Student: Which surface does this minibinder cover on its target, an integrase zinc-binding domain-containing protein from Elysia crispata?

The target sequence is MPVSAADIAAETKKDPTLAGVLQFTQNGWPSYVDEENLKPYFQRKEELTVESGVLQWGLRVIIPQKFRQRMLQELYENHQGMNKTKAIARSYVYWPNLDRDIETYGKRM

The starting binder is MEELEELKRELKEAEDEDTALEIVEEAEEIAEEAIEEDPENVEKARSILFKFIMLLLYFIFYKKKKR

Tutor: It covers the target's N-terminal segment, some short strands and the neighbouring helices, using its own second and third helices. Nothing here has been made or tested; structures and binding effects alike are computed. Each round makes swaps in the template, the best binder so far.

Student: The first round takes glutamate 17 to phenylalanine and isoleucine 60 to valine. Glu17 hydrogen-bonds to the target's Asn78 and His79, and Ile60 touches its Glu74 and Leu75. Does this favour or disfavour binding?

Tutor: Neither, by prediction, so the template stays. Phe17 lies against the target's Gln80 and Ile88, while Val60 keeps the old neighbours. New packing may offset the lost hydrogen bonds.

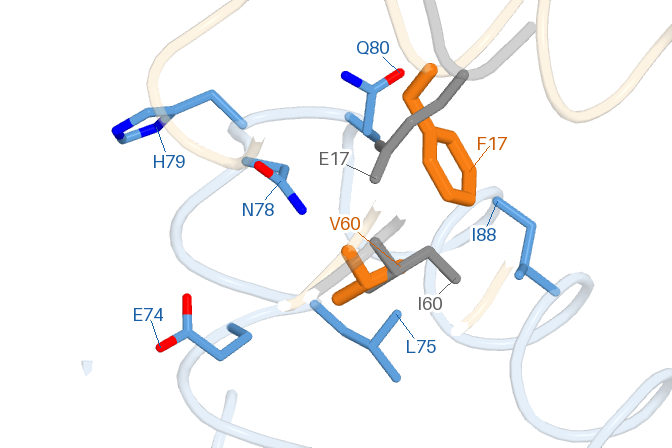
Isoleucine 60 to valine and glutamate 17 to phenylalanine near the target's Leu75, His79 and Ile88, with old side chains gray, new ones orange and target residues blue. Dashes in these pictures mark polar contacts in a single prediction; the discussion ignores those that don't recur across predictions.

Student: What follows from leucine 21 to glutamine, phenylalanine 50 to tyrosine, isoleucine 53 to alanine and lysine 64 to leucine? On the target, Leu21 touches Ile88; Phe50 touches Glu51, Val54 and Gln56; Ile53, Leu59 and Tyr92; and Lys64, Asn78.

Tutor: Predicted binding becomes far weaker, and no reliable placement emerges. Making several greasy contacts smaller or more polar at once may be responsible.

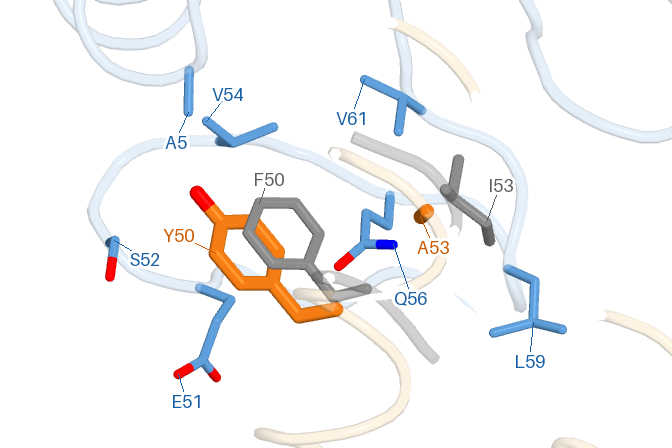
Phenylalanine 50 to tyrosine and isoleucine 53 to alanine, by the target's Glu51, Val54 and Leu59.

Student: Would glutamate 17 to aspartate and phenylalanine 50 to leucine, at those same sites, compromise the hold?

Tutor: Unlikely; the modelled hold stays about the same, and the template stands. Asp17 touches the target's His79 without the hydrogen bonds. Leu50 loses the target's Gln56 but still covers Glu51 and Val54, apparently well enough.

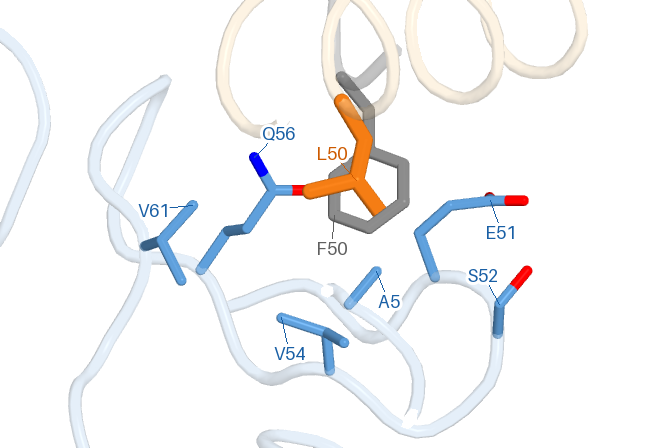
Phenylalanine 50 to leucine, by the target's Glu51, Val54 and Gln56.

Student: Predict the outcome of tyrosine 58 to glutamate and tyrosine 62 to asparagine. Both rings rest on the target's Pro2.

Tutor: Complex formation is predicted to be favoured, and this becomes the template. Glu58 touches the target's Ser4 and hydrogen-bonds to the backbone of Ala5. Asn62 keeps the target's Pro2 and bonds to the backbone of Val3. Exposed backbone offers polar partners, which probably suits these side chains, though their shares can't be separated.

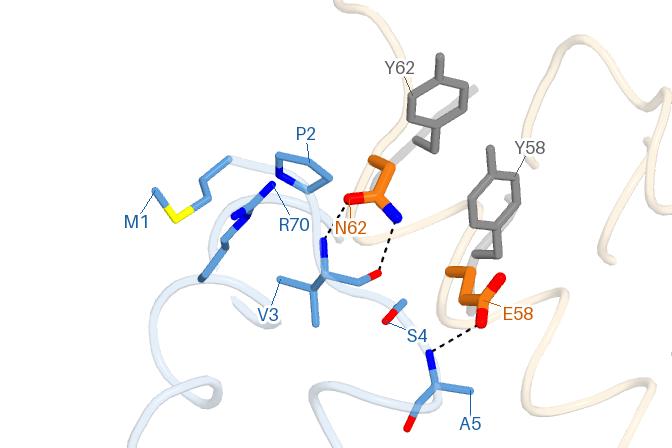
Tyrosine 62 to asparagine and tyrosine 58 to glutamate, along the target's Pro2 to Ala5.

Student: Which way do leucine 57 to phenylalanine and phenylalanine 61 to leucine push binding? Leu57 touches the target's Val61 and Val93, and Phe61 its Val3, Phe67, Arg70 and Met71.

Tutor: Downward, in the prediction. Phe57 adds the target's Ile63, Met71 and Tyr92, but Leu61 loses its Phe67. The larger residue may crowd the site, or the lost ring may matter.

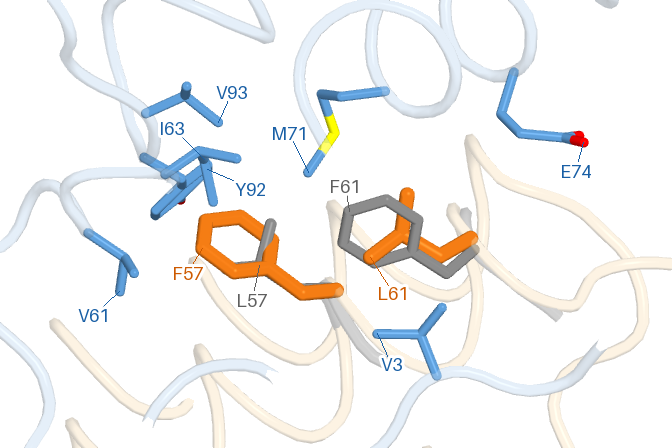
Phenylalanine 61 to leucine and leucine 57 to phenylalanine, near the target's Val3, Val61 and Met71.

Student: Take glutamate 25 to methionine, glutamate 28 to aspartate, phenylalanine 50 to tryptophan and leucine 56 to phenylalanine. Glu25 grazes the target's Tyr92, Glu28 hydrogen-bonds to it and Leu56 leans on it, while Phe50 covers the strands. True or false: affinity rises.

Tutor: False; predicted affinity falls. Trp50 adds the target's Val61, but Met25 and Asp28 only brush its Tyr92, and Phe56 shifts to its Ile88. Loosening the grip on that tyrosine is a plausible cause.

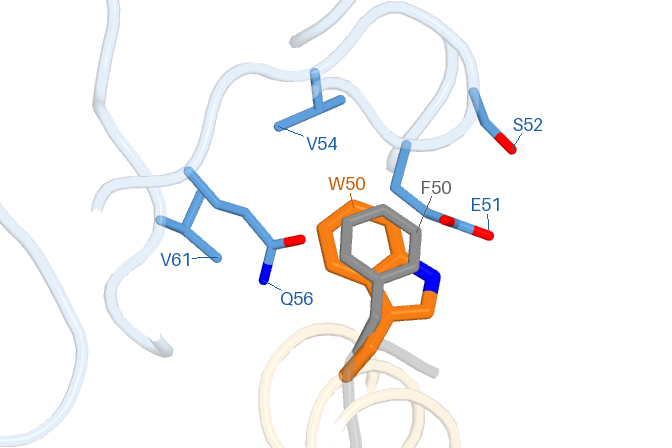
Phenylalanine 50 to tryptophan, by the target's Glu51, Gln56 and Val61.

Student: Do glutamate 17 to leucine and leucine 57 to isoleucine favour binding? Glu17 now bonds to the target's Asn78, and Leu57 still meets its Val61 and Val93.

Tutor: They favour it, as computed, and both enter the template. Leu17 touches the target's Gln80. Ile57 keeps both valines and adds the target's Ile63 and Met71. Its branching may fit this oily hollow without extra bulk, though Leu17 could contribute too.

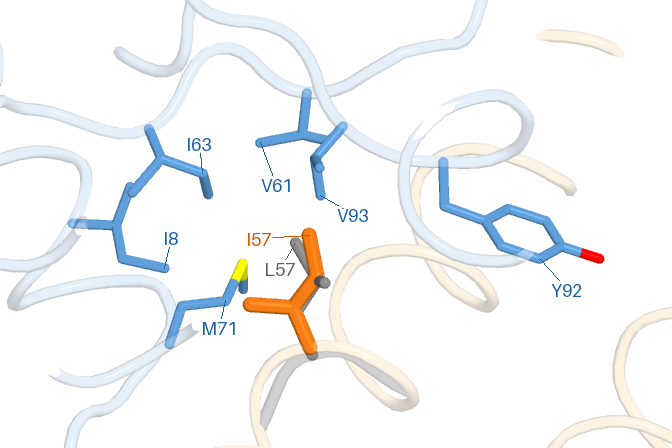
Leucine 57 to isoleucine, among the target's Val61, Ile63, Met71 and Val93.

Student: What is the consequence of glutamate 58 to leucine and asparagine 62 to isoleucine? Both currently hydrogen-bond to the target's N-terminal backbone.

Tutor: Binding is expected to weaken. Leu58 only skims the target's Pro2 and Val3, and Ile62 touches just Pro2. Hydrocarbon side chains cannot supply those hydrogen bonds, which likely explains the drop.

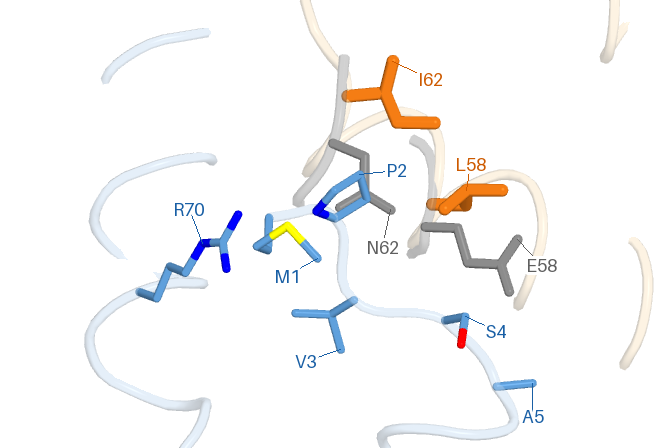
Glutamate 58 to leucine and asparagine 62 to isoleucine, along the target's Pro2 to Ala5.

Student: Would leucine 21 to phenylalanine and glutamate 29 to arginine compromise the hold? Leu21 touches the target's Ile88 and Tyr92; Glu29 has no lasting contact.

Tutor: Unlikely; the hold is predicted to tighten, giving a new template. Phe21 adds the target's Ser91, and the binder's Glu28 and Leu49 settle against the target's Leu59. Broader packing may help, but a charge effect from Arg29, still out of contact, can't be excluded.

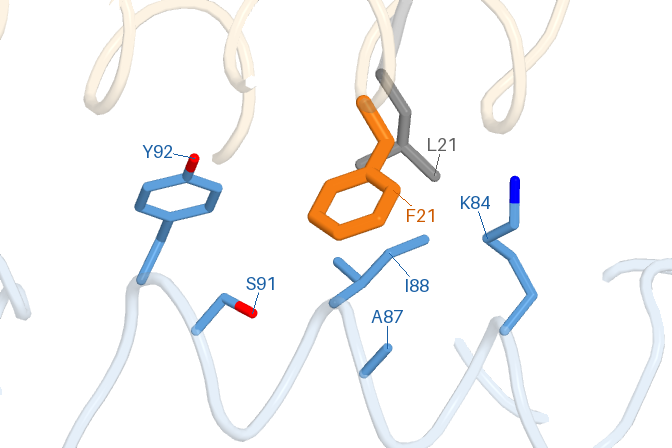
Leucine 21 to phenylalanine, by the target's Ile88, Ser91 and Tyr92.

Student: What do you predict for arginine 46 to serine and glutamate 58 to arginine? Arg46 grazes the target's Gly58 and Leu59, and Glu58 bonds to the backbone of its Ala5.

Tutor: Complex formation is predicted to be disfavoured. Ser46 makes no stable contact, and Arg58 merely brushes the target's Val3. Arginine's side chain cannot accept a hydrogen bond as glutamate's does, which may account for the loss.

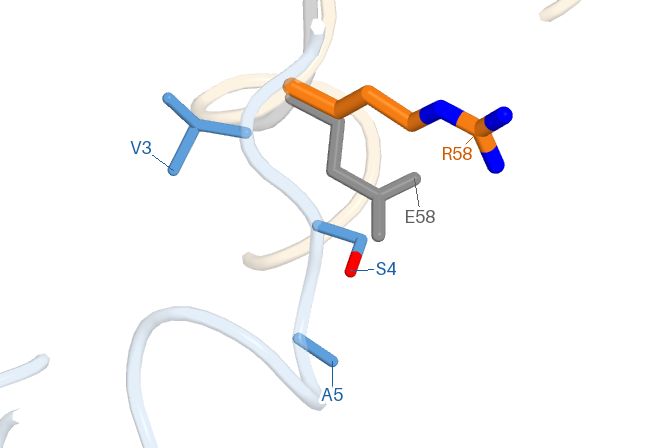
Glutamate 58 to arginine, by the target's Val3, Ser4 and Ala5.

Student: In which direction do phenylalanine 61 to tyrosine and lysine 66 to leucine push binding? Phe61 sits among the target's Val3, Phe67, Arg70 and Met71; Lys66 has no regular partner.

Tutor: Nowhere much; predicted binding stays put, as does the template. Tyr61 keeps those neighbours and adds a hydrogen bond to the backbone of the target's Phe67, while Leu66 stays free. The bond may only repay the cost of taking the hydroxyl out of water.

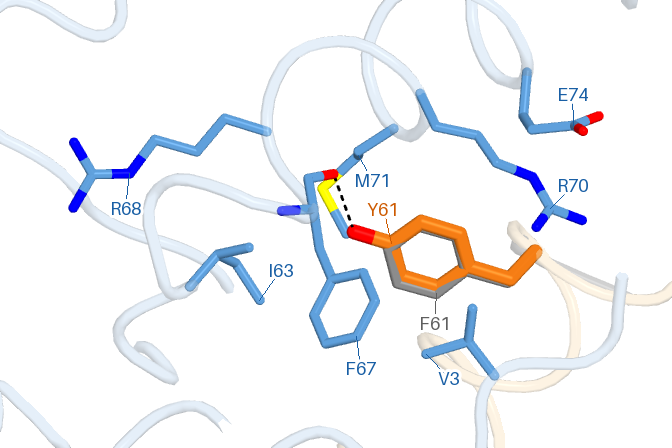
Phenylalanine 61 to tyrosine, among the target's Val3, Phe67, Arg70 and Met71.

Student: Consider phenylalanine 21 to threonine, isoleucine 53 to valine, asparagine 62 to tryptophan and lysine 65 to arginine. On the target, Phe21 covers Ile88, Ser91 and Tyr92; Ile53 meets Leu59 and Tyr92; Asn62 bonds to Val3; and Lys65 grazes Asn78. True or false: affinity improves.

Tutor: False; computed affinity goes down. Thr21 hardly reaches the target's Ile88 and Tyr92, Val53 keeps its partners, Trp62 loses the backbone bond and Arg65 drifts free. The polar threonine and the missing bond are both suspects.

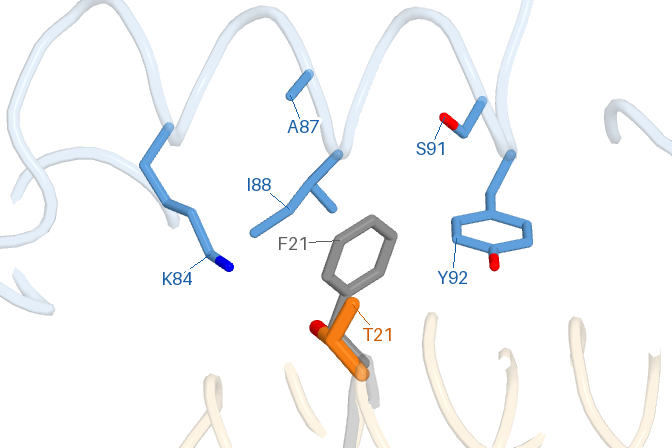
Phenylalanine 21 to threonine, by the target's Ile88, Ser91 and Tyr92.

Student: Do phenylalanine 21 to valine and methionine 54 to phenylalanine favour or disfavour binding? Phe21 sits as before, and Met54 touches the target's Ala5, Val54 and Val61.

Tutor: They strongly disfavour it in the prediction. Val21 keeps only the target's Ile88, Phe54 loses its Ala5, and the binder's Glu28 no longer bonds to the target's Tyr92. A rigid ring may fit poorly where flexible methionine lies, though this pair alone can't settle that.

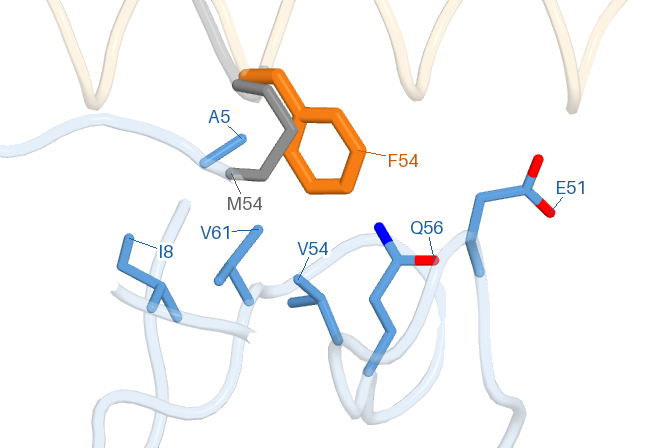
Methionine 54 to phenylalanine, by the target's Ala5, Val54 and Val61.

Student: What comes of phenylalanine 50 to leucine, isoleucine 53 to phenylalanine, leucine 56 to methionine and phenylalanine 61 to glutamine? Phe50 covers the target's strands, Ile53 and Leu56 touch its Tyr92, and Phe61 sits by its Phe67 and Met71.

Tutor: Modelled binding becomes far weaker, with no dependable bound arrangement. Leu50 is tolerated in the third round, so suspicion falls on the others, perhaps crowding by Phe53 or polar Gln61 in a largely greasy site.

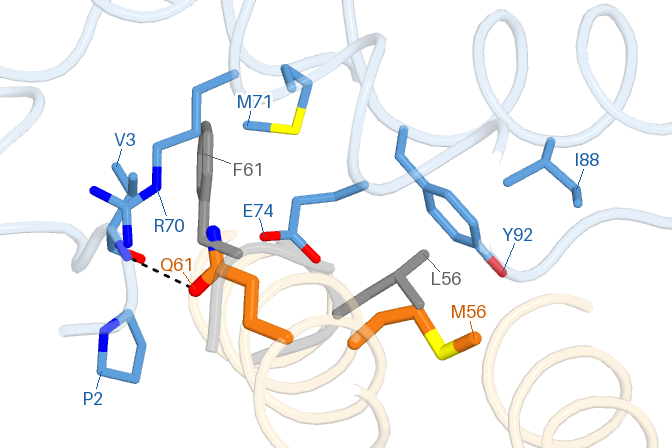
Phenylalanine 61 to glutamine and leucine 56 to methionine, near the target's Val3, Met71 and Tyr92.

Student: Would phenylalanine 21 to valine with arginine 46 to histidine compromise the hold? Phe21 spans the target's Ile88, Ser91 and Tyr92, and Arg46 skims its Gly58 and Leu59.

Tutor: Unlikely; the predicted hold is about level, and the template remains. Val21 again touches only the target's Ile88, while His46 rests on its Leu59. Unless His46 is compensating, valine is adequate, which points to Phe54 as the cause of the steep fall when those two are paired.

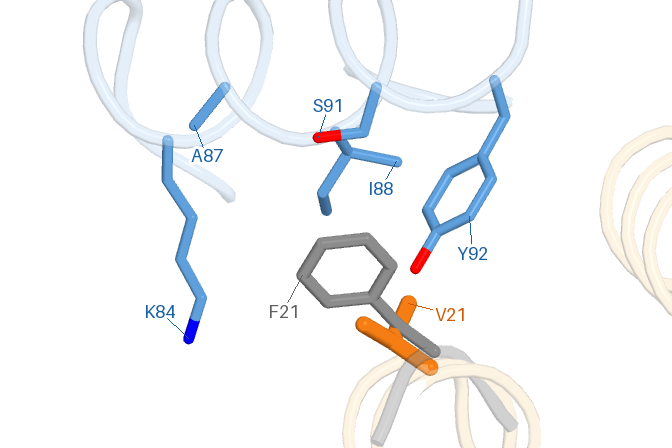
Phenylalanine 21 to valine, by the target's Ile88, Ser91 and Tyr92.

Student: Predict the effect of aspartate 18 to glutamate and phenylalanine 50 to valine. Asp18 forms a salt bridge with the target's Lys84, and Phe50 covers its Glu51, Val54 and Gln56.

Tutor: The complex is expected to be disfavoured. Glu18 preserves the bridge, but Val50 retains only the target's Gln56. Valine is probably too short to cover the strands as phenylalanine or leucine can.

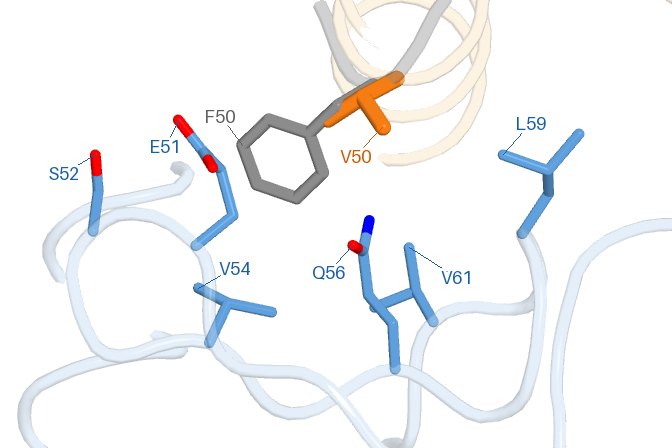
Phenylalanine 50 to valine, by the target's Glu51, Val54 and Gln56.

Student: Which way does binding go with phenylalanine 21 to valine, glutamate 25 to lysine, alanine 34 to isoleucine and serine 47 to histidine? Phe21 sits as before, Glu25 grazes the target's Tyr92, Ser47 grazes its Glu51, and Ala34 has no firm contact.

Tutor: Upward, by prediction, and all four join the template. His47 packs against the target's Glu51 and hydrogen-bonds to it. Val21 holds the target's Ile88, Lys25 only brushes its Tyr92, and Ile34 stays clear. The histidine's longer reach is a likely contributor, but it isn't isolated.

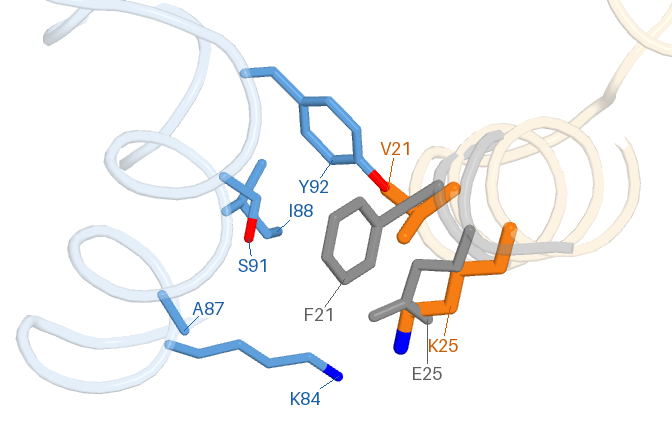
Phenylalanine 21 to valine and glutamate 25 to lysine, near the target's Ile88 and Tyr92.

Student: Phe50 still covers the target's Glu51, Val54 and Gln56, and Lys66 is free. True or false: phenylalanine 50 to alanine and lysine 66 to serine boost affinity.

Tutor: False; predicted affinity drops sharply. Ala50 scarcely touches the strands, Ser66 stays free, and the binder's His47 loses its packing against the target's Glu51. A methyl group probably leaves this patch uncovered.

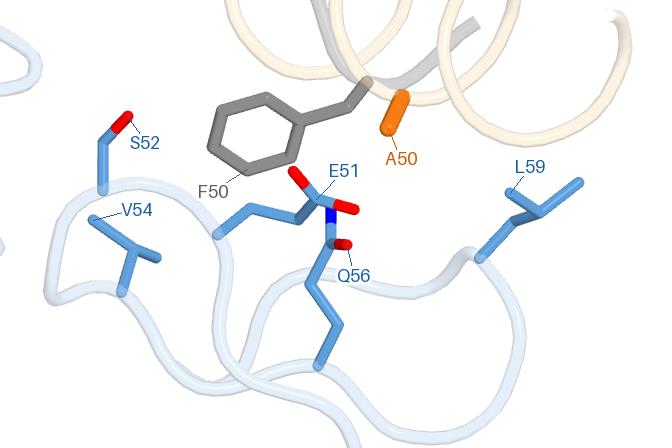
Phenylalanine 50 to alanine, by the target's Glu51, Val54 and Gln56.

Student: Which design comes out best overall?

Tutor: The template with His47, which is predicted to bind far better than the start, with a confidently modelled interface. It carries the swaps to Leu17, Val21, Lys25, Arg29, Ile34, His47, Ile57, Glu58 and Asn62.

Its sequence is MEELEELKRELKEAEDLDTAVEIVKEAERIAEEIIEEDPENVEKARHILFKFIMLLIEFIFNKKKKR

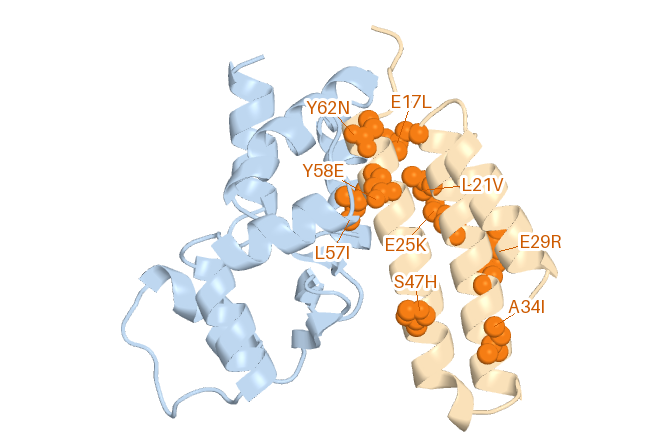
The whole final complex, with the target pale blue, the binder pale orange and side chains that differ from the start as orange spheres.

Student: So what does this target want from a binder?

Tutor: The predictions favour a greasy centre on the binder's third helix: a sizeable residue like Phe50 over the strands, flexible Met54, branched Ile57 against the target's Val61, Ile63 and Met71, and phenylalanine or tyrosine at 61. The binder's Val24, Ile53 and Leu56 surround the target's Tyr92, while Leu17 and a nonpolar residue at 21 meet its Ile88.

Around that centre, they favour well-placed polar partners: Glu58 and Asn62 for the target's N-terminal backbone, His47 for its Glu51, Glu28 for its Tyr92 and an acid at 18 for its Lys84. They argue against small residues at binder position 50, rings at 53, 54 or 57, polar residues at 21, glutamine at 61, and giving up the backbone bonds from 58 and 62. Since the swaps come in groups, each preference is an inference.